The target is a DUF464-containing protein from Allobaculum stercoricanis, possibly just one domain of it.

Target sequence: MIRIKVQTKESEIDTIEISGHAMSGPYGQDLVCAGVSAIALSSLNAMDELYPNCCEMSASQNKILIKVVKNSRSVQDVLNFLCTQLDMMMRSYPDHIQLDKR

The starting design is an 86-residue minibinder: GPFVDISDFDFSDPKLLKFLKKLKFTQYMIYKKFQAKIEEEEEEAEEEGDEEEAEEAEEAAEAAKIVFEQQLRMILMMLKKAEEAQ

Computed backbone of the complex, before any changes:
Amino acid sequence: MIRIKVQTKESEIDTIEISGHAMSGPYGQDLVCAGVSAIALSSLNAMDELYPNCCEMSASQNKILIKVVKNSRSVQDVLNFLCTQLDMMMRSYPDHIQLDKR
Amino acid sequence: GPFVDISDFDFSDPKLLKFLKKLKFTQYMIYKKFQAKIEEEEEEAEEEGDEEEAEEAEEAAEAAKIVFEQQLRMILMMLKKAEEAQ
């Protein structure tokens, strides 16, 4: 199961955490993991170029974490775009993705 | 699962090739919907005479385009690897 946790602060995105393992889930988990990784990793790279030092970002074998440090409308728009993409992935693959937004 | 190093995926799997083709089209559709929403917000700001809000919407559209182009580049790279592995 891929787990996506979105924490908000005053209705703005504060933290996005993506975690899980490709080979330890239902059939097709590795394909869904490939798709989520492509979307999330490329988004991190783009944000680092566009808005340096606005987010603390880390990526490891089983976790991707984005934490807003210097907030702006532009940062929120990009993060909302990413969350829209992740939500569509969850709706397309509900057996593989759990998304929790608070 | 490897969230960071996509080279660990089995690119010889024909199901991955099919999945990536679908992912490419899905991401394009999401991008188009997002751009239409920003364009609507820009039009509303212009009607209210809020030049700063209209400029912020235009900047957001450009940022989303750059993010989408990076995503597309990665998906195309993975598609190329999957096609070569067939």
């Amino acid at each position: 199961m891929i787990r996506i946790k979105v924490q908000t602060k005053e209705s703005e995105i504060d933290t996005i955490e993506i975690s899980g393992h490709a080979m330890s889930g239902p059939y097709g988990q590795d394909l869904v993991c490939a798709g989520v990784s492509a979307i999330a990793l490329s988004s991190l790279n783009a944000m680092d170029e566009l808005y340096p030092n606005c987010c603390e970002m880390s990526a490891s074998q089983n976790k991707i974490l984005i934490k807003v440090v210097k907030n702006s409308r532009s940062v929120q728009d990009v993060l909302n775009f990413l969350c829209t993409q992740l939500d569509m992935m969850m709706r397309s693959y509900p057996d593989h993705i759990q998304l929790d937004k608070r | 699962g490897p969230f960071v190093d996509i080279s660990d995926f089995d690119f010889s799997d024909p199901k991955l090739l099919k999945f990536l083709k679908k992912l490419k089209f899905t991401q394009y559709m999401i991008y188009k919907k997002f751009q239409a929403k920003i364009e609507e917000e820009e039009e509303e700001a212009e009607e209210e005479g809020d030049e700063e809000e209209a400029e912020e919407a235009e900047e957001a559209a450009e940022a989303a385009k750059i993010v989408f182009e990076q995503q597309l580049r990665m998906i195309l790279m993975m598609l190329k690897k999957a096609e070569e592995a067939q």

Its two helices lie across a helical face of the target, while its N-terminal loop reaches a strand edge, where binder Phe3 makes a backbone hydrogen bond with target Gln61. All structures here are computed, and every verdict on binding comes from those models rather than from measurement. Each candidate is one mutation of the template, meaning the best design so far.

## Candidate 1: Gln71Tyr

Binder Gln71, in the second helix, hydrogen bonds to target Ser43 and Gln85. With tyrosine there, predicted binding appears greatly diminished. No reliable bound arrangement emerges, perhaps because a rigid ring cannot reproduce the amide's bonds in the same space.

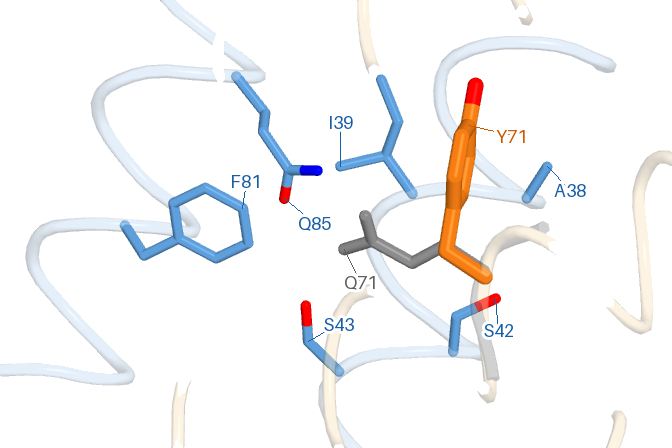
Gln71Tyr near target Ser43 and Gln85, with the old side chain gray, the new one orange and target residues blue. Throughout, dashed lines are the polar contacts of just the one model drawn; only those that persist from model to model count as bonds in the text.

## Candidate 2: Gln27Phe

Binder Gln27, in the first helix, touches target Ile39 and hydrogen bonds to Gln85. The modelled interface after Gln27Phe is plausibly far less stable. This variant cannot be placed with confidence either. Phenylalanine has no polar group to offer target Gln85, which may be the problem.

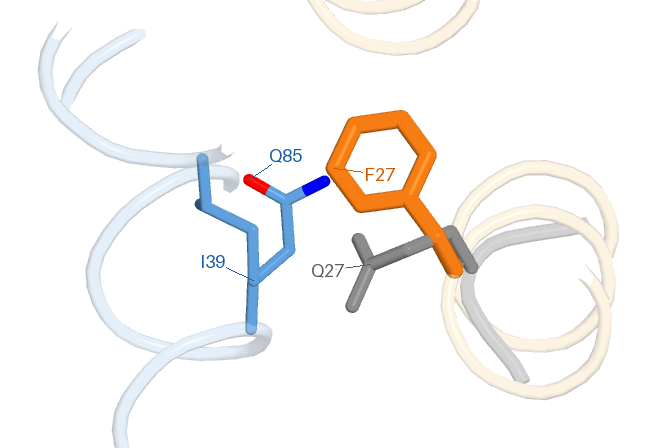
Gln27Phe laid onto the earlier design's pose, beside target Ile39 and Gln85.

## Candidate 3: Gln71Ile

Isoleucine now replaces the binder glutamine that bonds to target Ser43 and Gln85. The variant's affinity is estimated to be lower than the template's. Ile71 rests against target Ile39 and Ser42, but the hydrogen bonds are gone, and nonpolar contact apparently does not repay their loss.

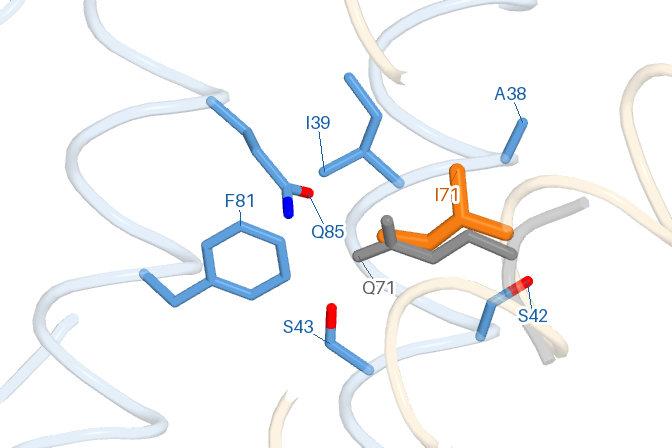
Gln71Ile among target Ile39, Ser42, Ser43 and Gln85.

## Candidate 4: Leu23Phe

Binder Leu23, in the first helix, lies against target Gly35 and Met89. Predicted binding after Leu23Phe is tentatively improved, and this becomes the template. Phe23 keeps those neighbours and adds target Ile39. Glycine's lack of a side chain leaves a hollow on a helix, which the ring probably fills better.

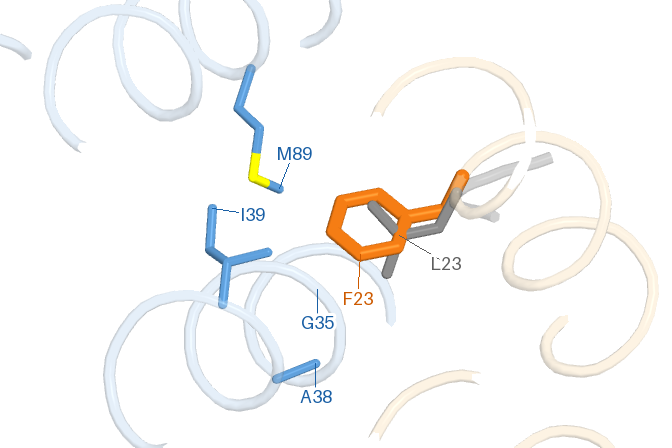
Leu23Phe beside target Gly35, Ile39 and Met89.

## Candidate 5: Ala57Glu

Binder Ala57, in the second helix, only grazes target Arg73. In the presence of glutamate, modelled binding appears sharply diminished. Glu57 does form a salt bridge with that arginine, while the binder's distant N-terminal loop loses contact with target Ser19, Gly20 and Ala59. The local contacts do not explain so large a drop.

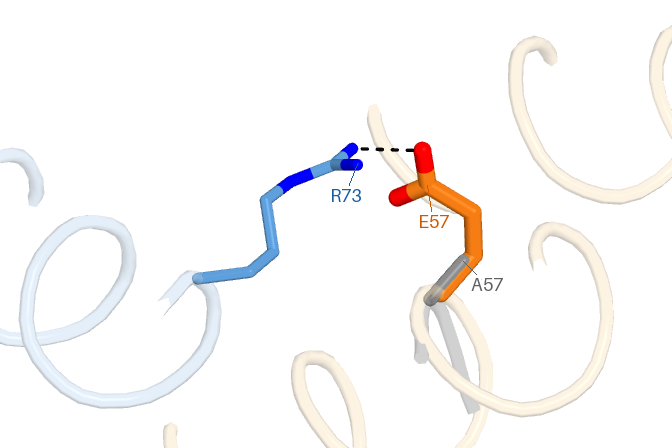
Ala57Glu next to target Arg73.

## Candidate 6: Phe9Ala

Binder Phe9, in the N-terminal loop, covers target Cys33 and Ala34. After Phe9Ala, the computed interface is plausibly much less stable, and no dependable pose is found. A methyl group presumably leaves bare the nonpolar patch that the ring buried.

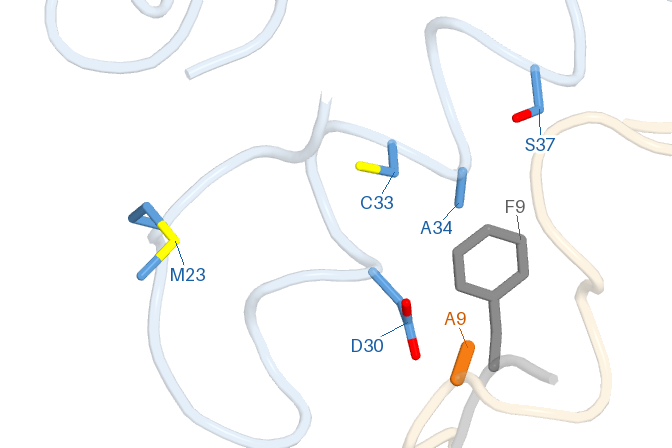
Phe9Ala near target Cys33 and Ala34.

## Candidate 7: Val4Phe

Binder Val4, in the same loop, touches target Ala59, Ser60 and Gln61. The Val4Phe variant's affinity is estimated to exceed the template's, so it is carried forward. Phe4 extends to target Ser37, Leu41, Asn62 and Ile64, although binder Phe3 gives up target Ser19 and Ile64. The ring may help by bridging strand and helix, with part of its gain coming at its neighbour's expense.

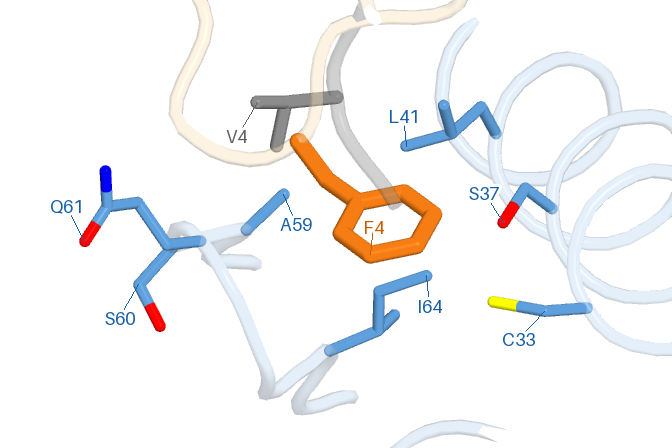
Val4Phe among target Ser37, Leu41, Ser60, Gln61 and Ile64.

## Candidate 8: Phe19His

Binder Phe19, in the first helix, sits against target Leu31 and Tyr93. Computed binding after Phe19His is, tentatively, much reduced. His19 keeps target Leu31 but loses Tyr93, suggesting that a smaller, more polar ring fits this hydrophobic spot poorly.

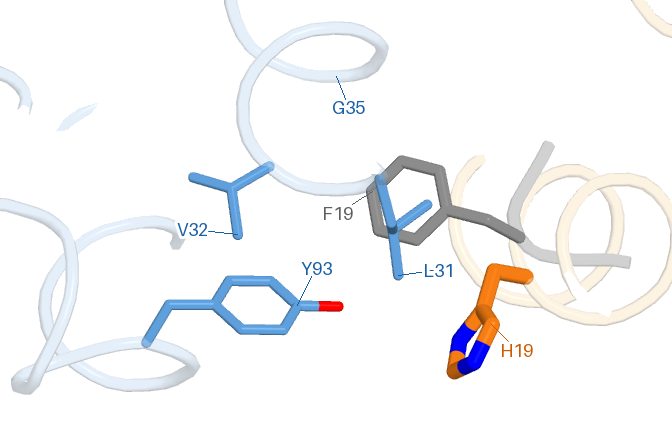
Phe19His near target Leu31 and Tyr93.

## Candidate 9: Ile66Thr

Binder Ile66, in the second helix, touches target Leu50. With threonine in its place, predicted binding appears unaffected, and the template stays. Thr66 retains the contact, so a smaller branched side chain seems to suffice.

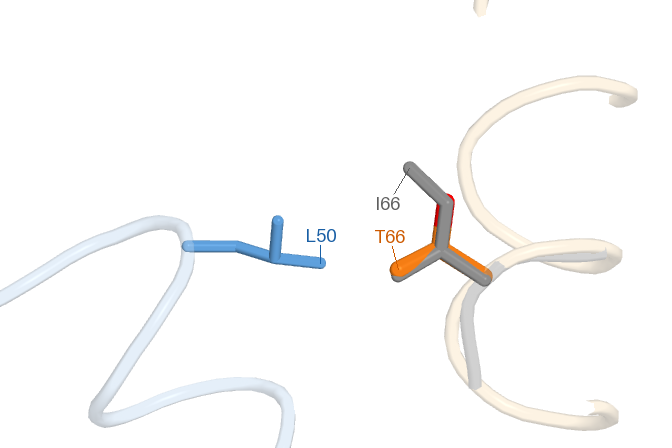
Ile66Thr beside target Leu50.

## Candidate 10: Ile75Tyr

Binder Ile75, in the second helix, makes only glancing contact with target Ala38. The modelled interface after Ile75Tyr is plausibly far less stable. With no trustworthy pose the cause is unclear, though tyrosine might crowd the interface or the binder's own core.

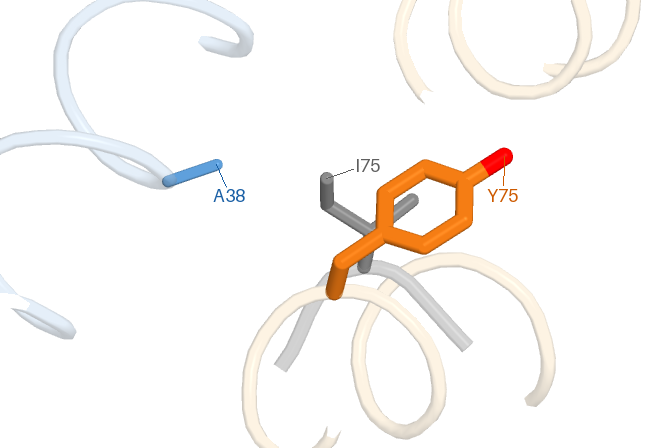
Ile75Tyr near target Ala38.

## Candidate 11: Phe19Met

Methionine replaces the binder ring that meets target Leu31 and Tyr93. This variant's affinity is estimated to be far below the template's, and its placement is uncertain. Taken with histidine, this suggests that the site needs both a ring's shape and a nonpolar surface.

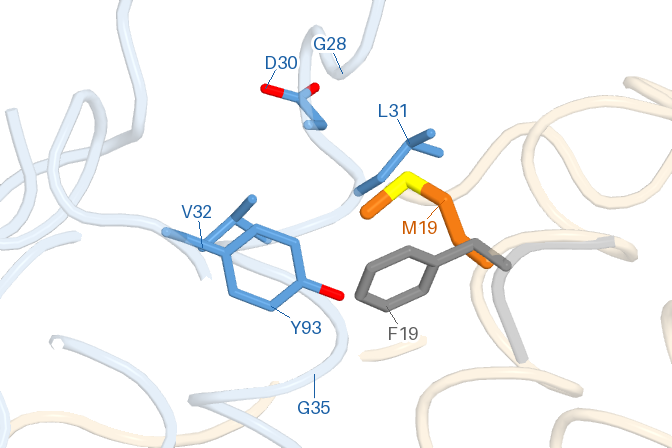
Phe19Met laid onto the earlier design's pose, near target Leu31 and Tyr93.

## Candidate 12: Phe9Met

The same substitution is made at binder Phe9, over target Cys33 and Ala34. Predicted binding after Phe9Met is tentatively reduced, by a wide margin. Met9 reaches only target Ala34, and binder Phe3 loses its backbone bond to target Gln61. Since alanine also fares badly, the full ring probably helps hold this loop in place.

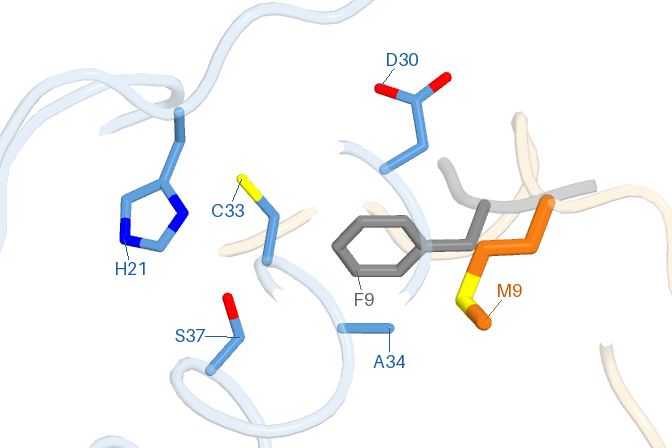
Phe9Met beside target Cys33 and Ala34.

## Candidate 13: Glu59Gln

Binder Glu59, in the second helix, just brushes target Asp77. In the presence of glutamine, modelled binding appears enhanced, making this the new template. Gln59 hydrogen bonds to the backbone of target Leu50, and it touches Tyr51 and bonds to it through a backbone group. The amide can donate hydrogen bonds where a carboxylate cannot, and removing a negative charge near an aspartate may also help.

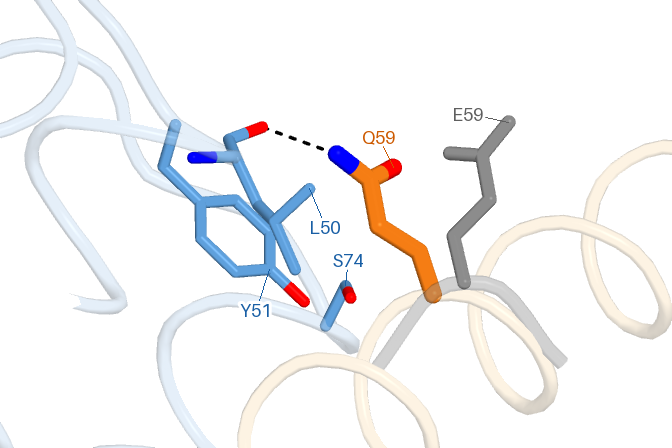
Glu59Gln with the old binder laid onto the new pose, near target Leu50, Tyr51 and Ser74.

## Candidate 14: Asp13Asn

Binder Asp13, just before the first helix, hydrogen bonds to target Tyr27 in the current template. The computed interface after Asp13Asn is plausibly less stable. Asn13 still touches the tyrosine but loses the bond, likely because an amide is a weaker acceptor than a carboxylate.

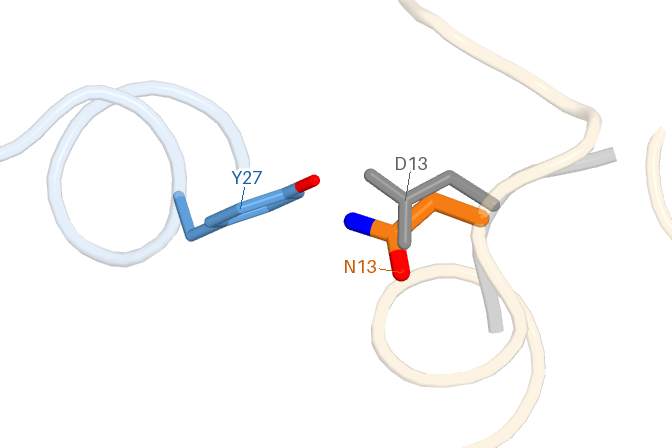
Asp13Asn with the old binder laid onto the new pose, beside target Tyr27.

## Candidate 15: Ala60Ile

Binder Ala60, in the second helix, hydrogen bonds through its backbone to target Tyr51. The Ala60Ile variant's affinity is estimated to be much lower than the template's. No convincing complex is predicted. The helix probably approaches too closely here to admit a bulky, branched side chain.

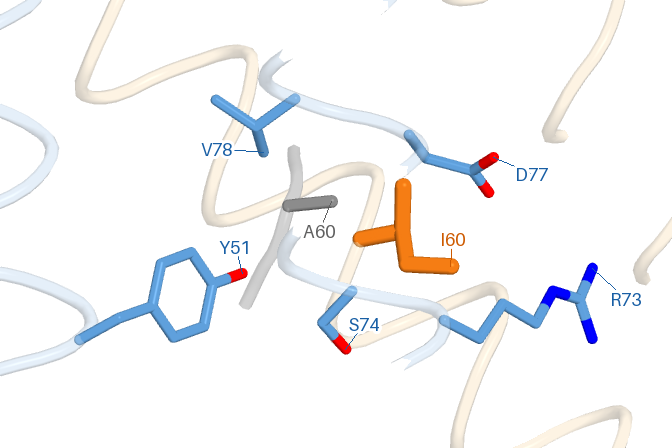
Ala60Ile among target Tyr51, Arg73, Ser74 and Asp77.

## Candidate 16: Ala64Val

One helical turn along, binder Ala64 touches target Phe81. Predicted binding after Ala64Val is tentatively improved, and the mutation joins the template. Val64 contacts target Asp77 and Val78 as well as Phe81, so the modest extra bulk seems to fill available space.

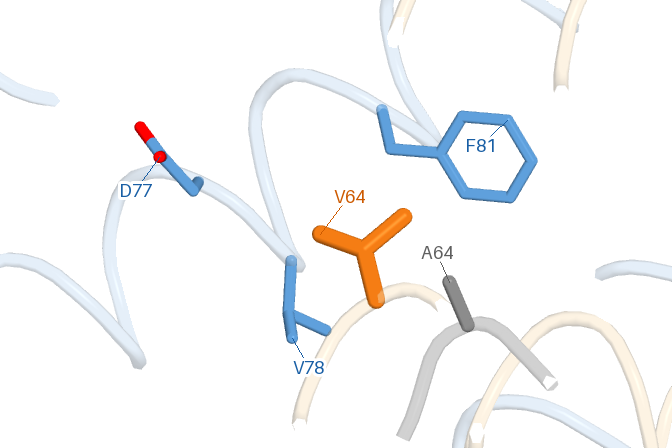
Ala64Val against target Asp77, Val78 and Phe81.

## Candidate 17: Gln27Arg

Binder Gln27 still hydrogen bonds to target Gln85. With arginine there, modelled binding appears diminished. Arg27 lies against target Ile39 and makes no bond to Gln85. As with phenylalanine, losing that amide pairing is a likely cause, and polarity alone does not seem to replace it.

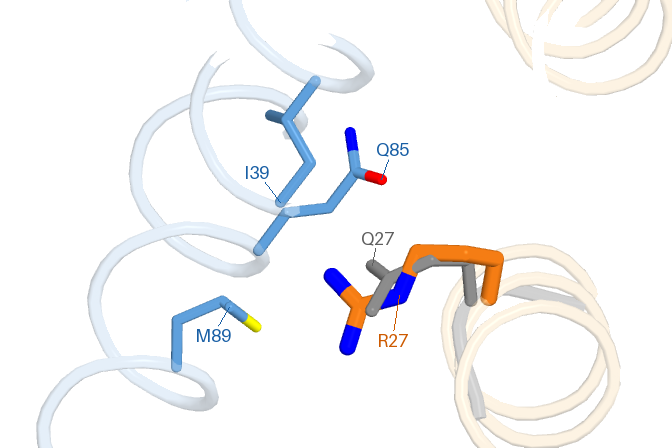
Gln27Arg near target Ile39, Gln85 and Met89.

## Candidate 18: Phe3Trp

Binder Phe3 nestles among target residues including Ile2, Ile18, Gly20, Cys33 and Val36, with backbone bonds to Ser37 and Gln61. The computed interface after Phe3Trp is plausibly as stable as before, so the template stays. Trp3 gains target Ala22 and a bond to the Gly20 backbone, but loses Ile2 and the Ser37 bond. The exchanges seem to cancel.

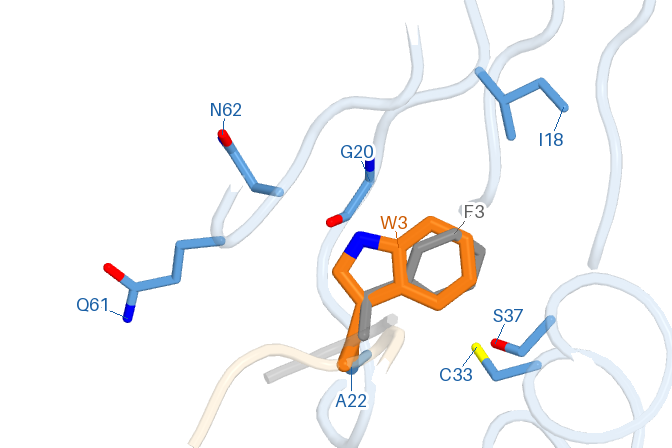
Phe3Trp among target Ile18, Gly20, Ala22, Cys33 and Gln61.

## Candidate 19: Phe4Val

This reverts binder Phe4, which now contacts target Ile18, Ser19, Leu41 and the stretch from Gln61 to Ile64. The variant's affinity is estimated to be close to the template's, and Phe4 is retained. Val4 returns to target Ala59, Ser60 and Gln61, and binder Phe3 loses its contact with target Cys33 and its bond to Ser37. The contacts do not explain the tie, but the ring's earlier advantage may depend on the rest of the sequence.

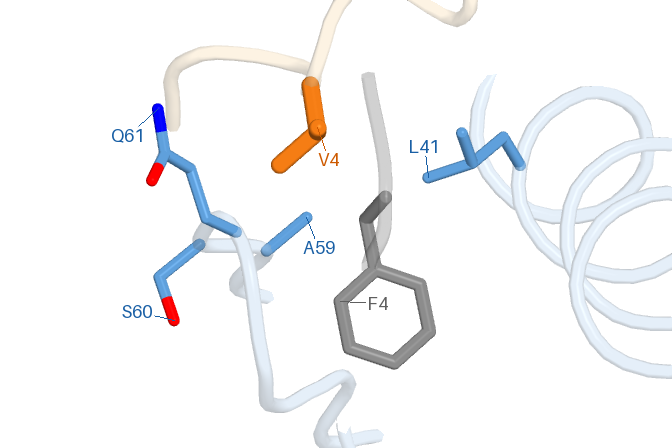
Phe4Val with the old binder laid onto the new pose, near target Leu41, Ala59, Ser60 and Gln61.

## The resulting design

The best design overall carries Val4Phe, Leu23Phe, Glu59Gln and Ala64Val: GPFFDISDFDFSDPKLLKFLKKFKFTQYMIYKKFQAKIEEEEEEAEEEGDEEEAEEAEQAAEAVKIVFEQQLRMILMMLKKAEEAQ

Its interface is modelled with confidence, and it is predicted to bind far better than the starting design.

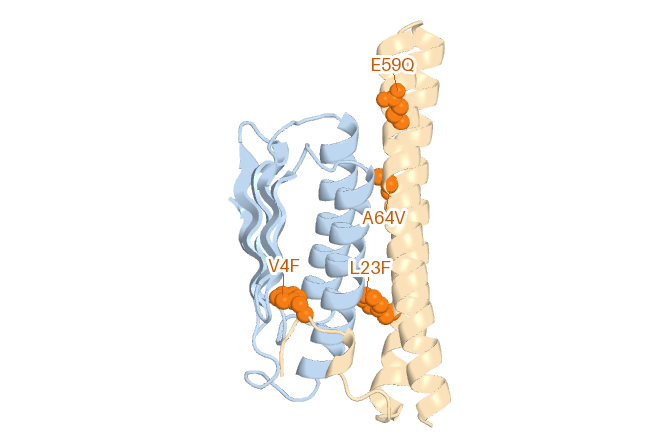
The whole final complex, with the target pale blue, the binder pale orange and side chains that differ from the start as orange spheres.

## What this target wants

The predictions favor aromatic rings along the target helix running from Leu31 to Ile39: binder Phe9 over target Cys33 and Ala34, Phe19 against Leu31 and Tyr93, and Phe23 over Gly35. At the strand edge, binder position 3 accepts phenylalanine or tryptophan, both keeping the backbone bond to target Gln61. Phenylalanine at binder position 4 helps in one background but is dispensable in the final one.

The favored polar contacts are specific, with binder Gln27 and Gln71 both bonding to target Gln85, and Gln71 also to Ser43. Aspartate is preferred to asparagine at binder position 13, and glutamine to glutamate at 59, although the bonds seen earlier for Asp13 and Gln59 are absent from the final model.

Along the binder's second helix, the models favor a close fit: alanine at 60, valine at 64 against target Val78 and Phe81, and either isoleucine or threonine at 66. They argue against extra bulk at binder positions 60 and 75, glutamate at 57 despite its salt bridge, replacing the rings at 9 and 19, and trading away the glutamines that meet target Gln85.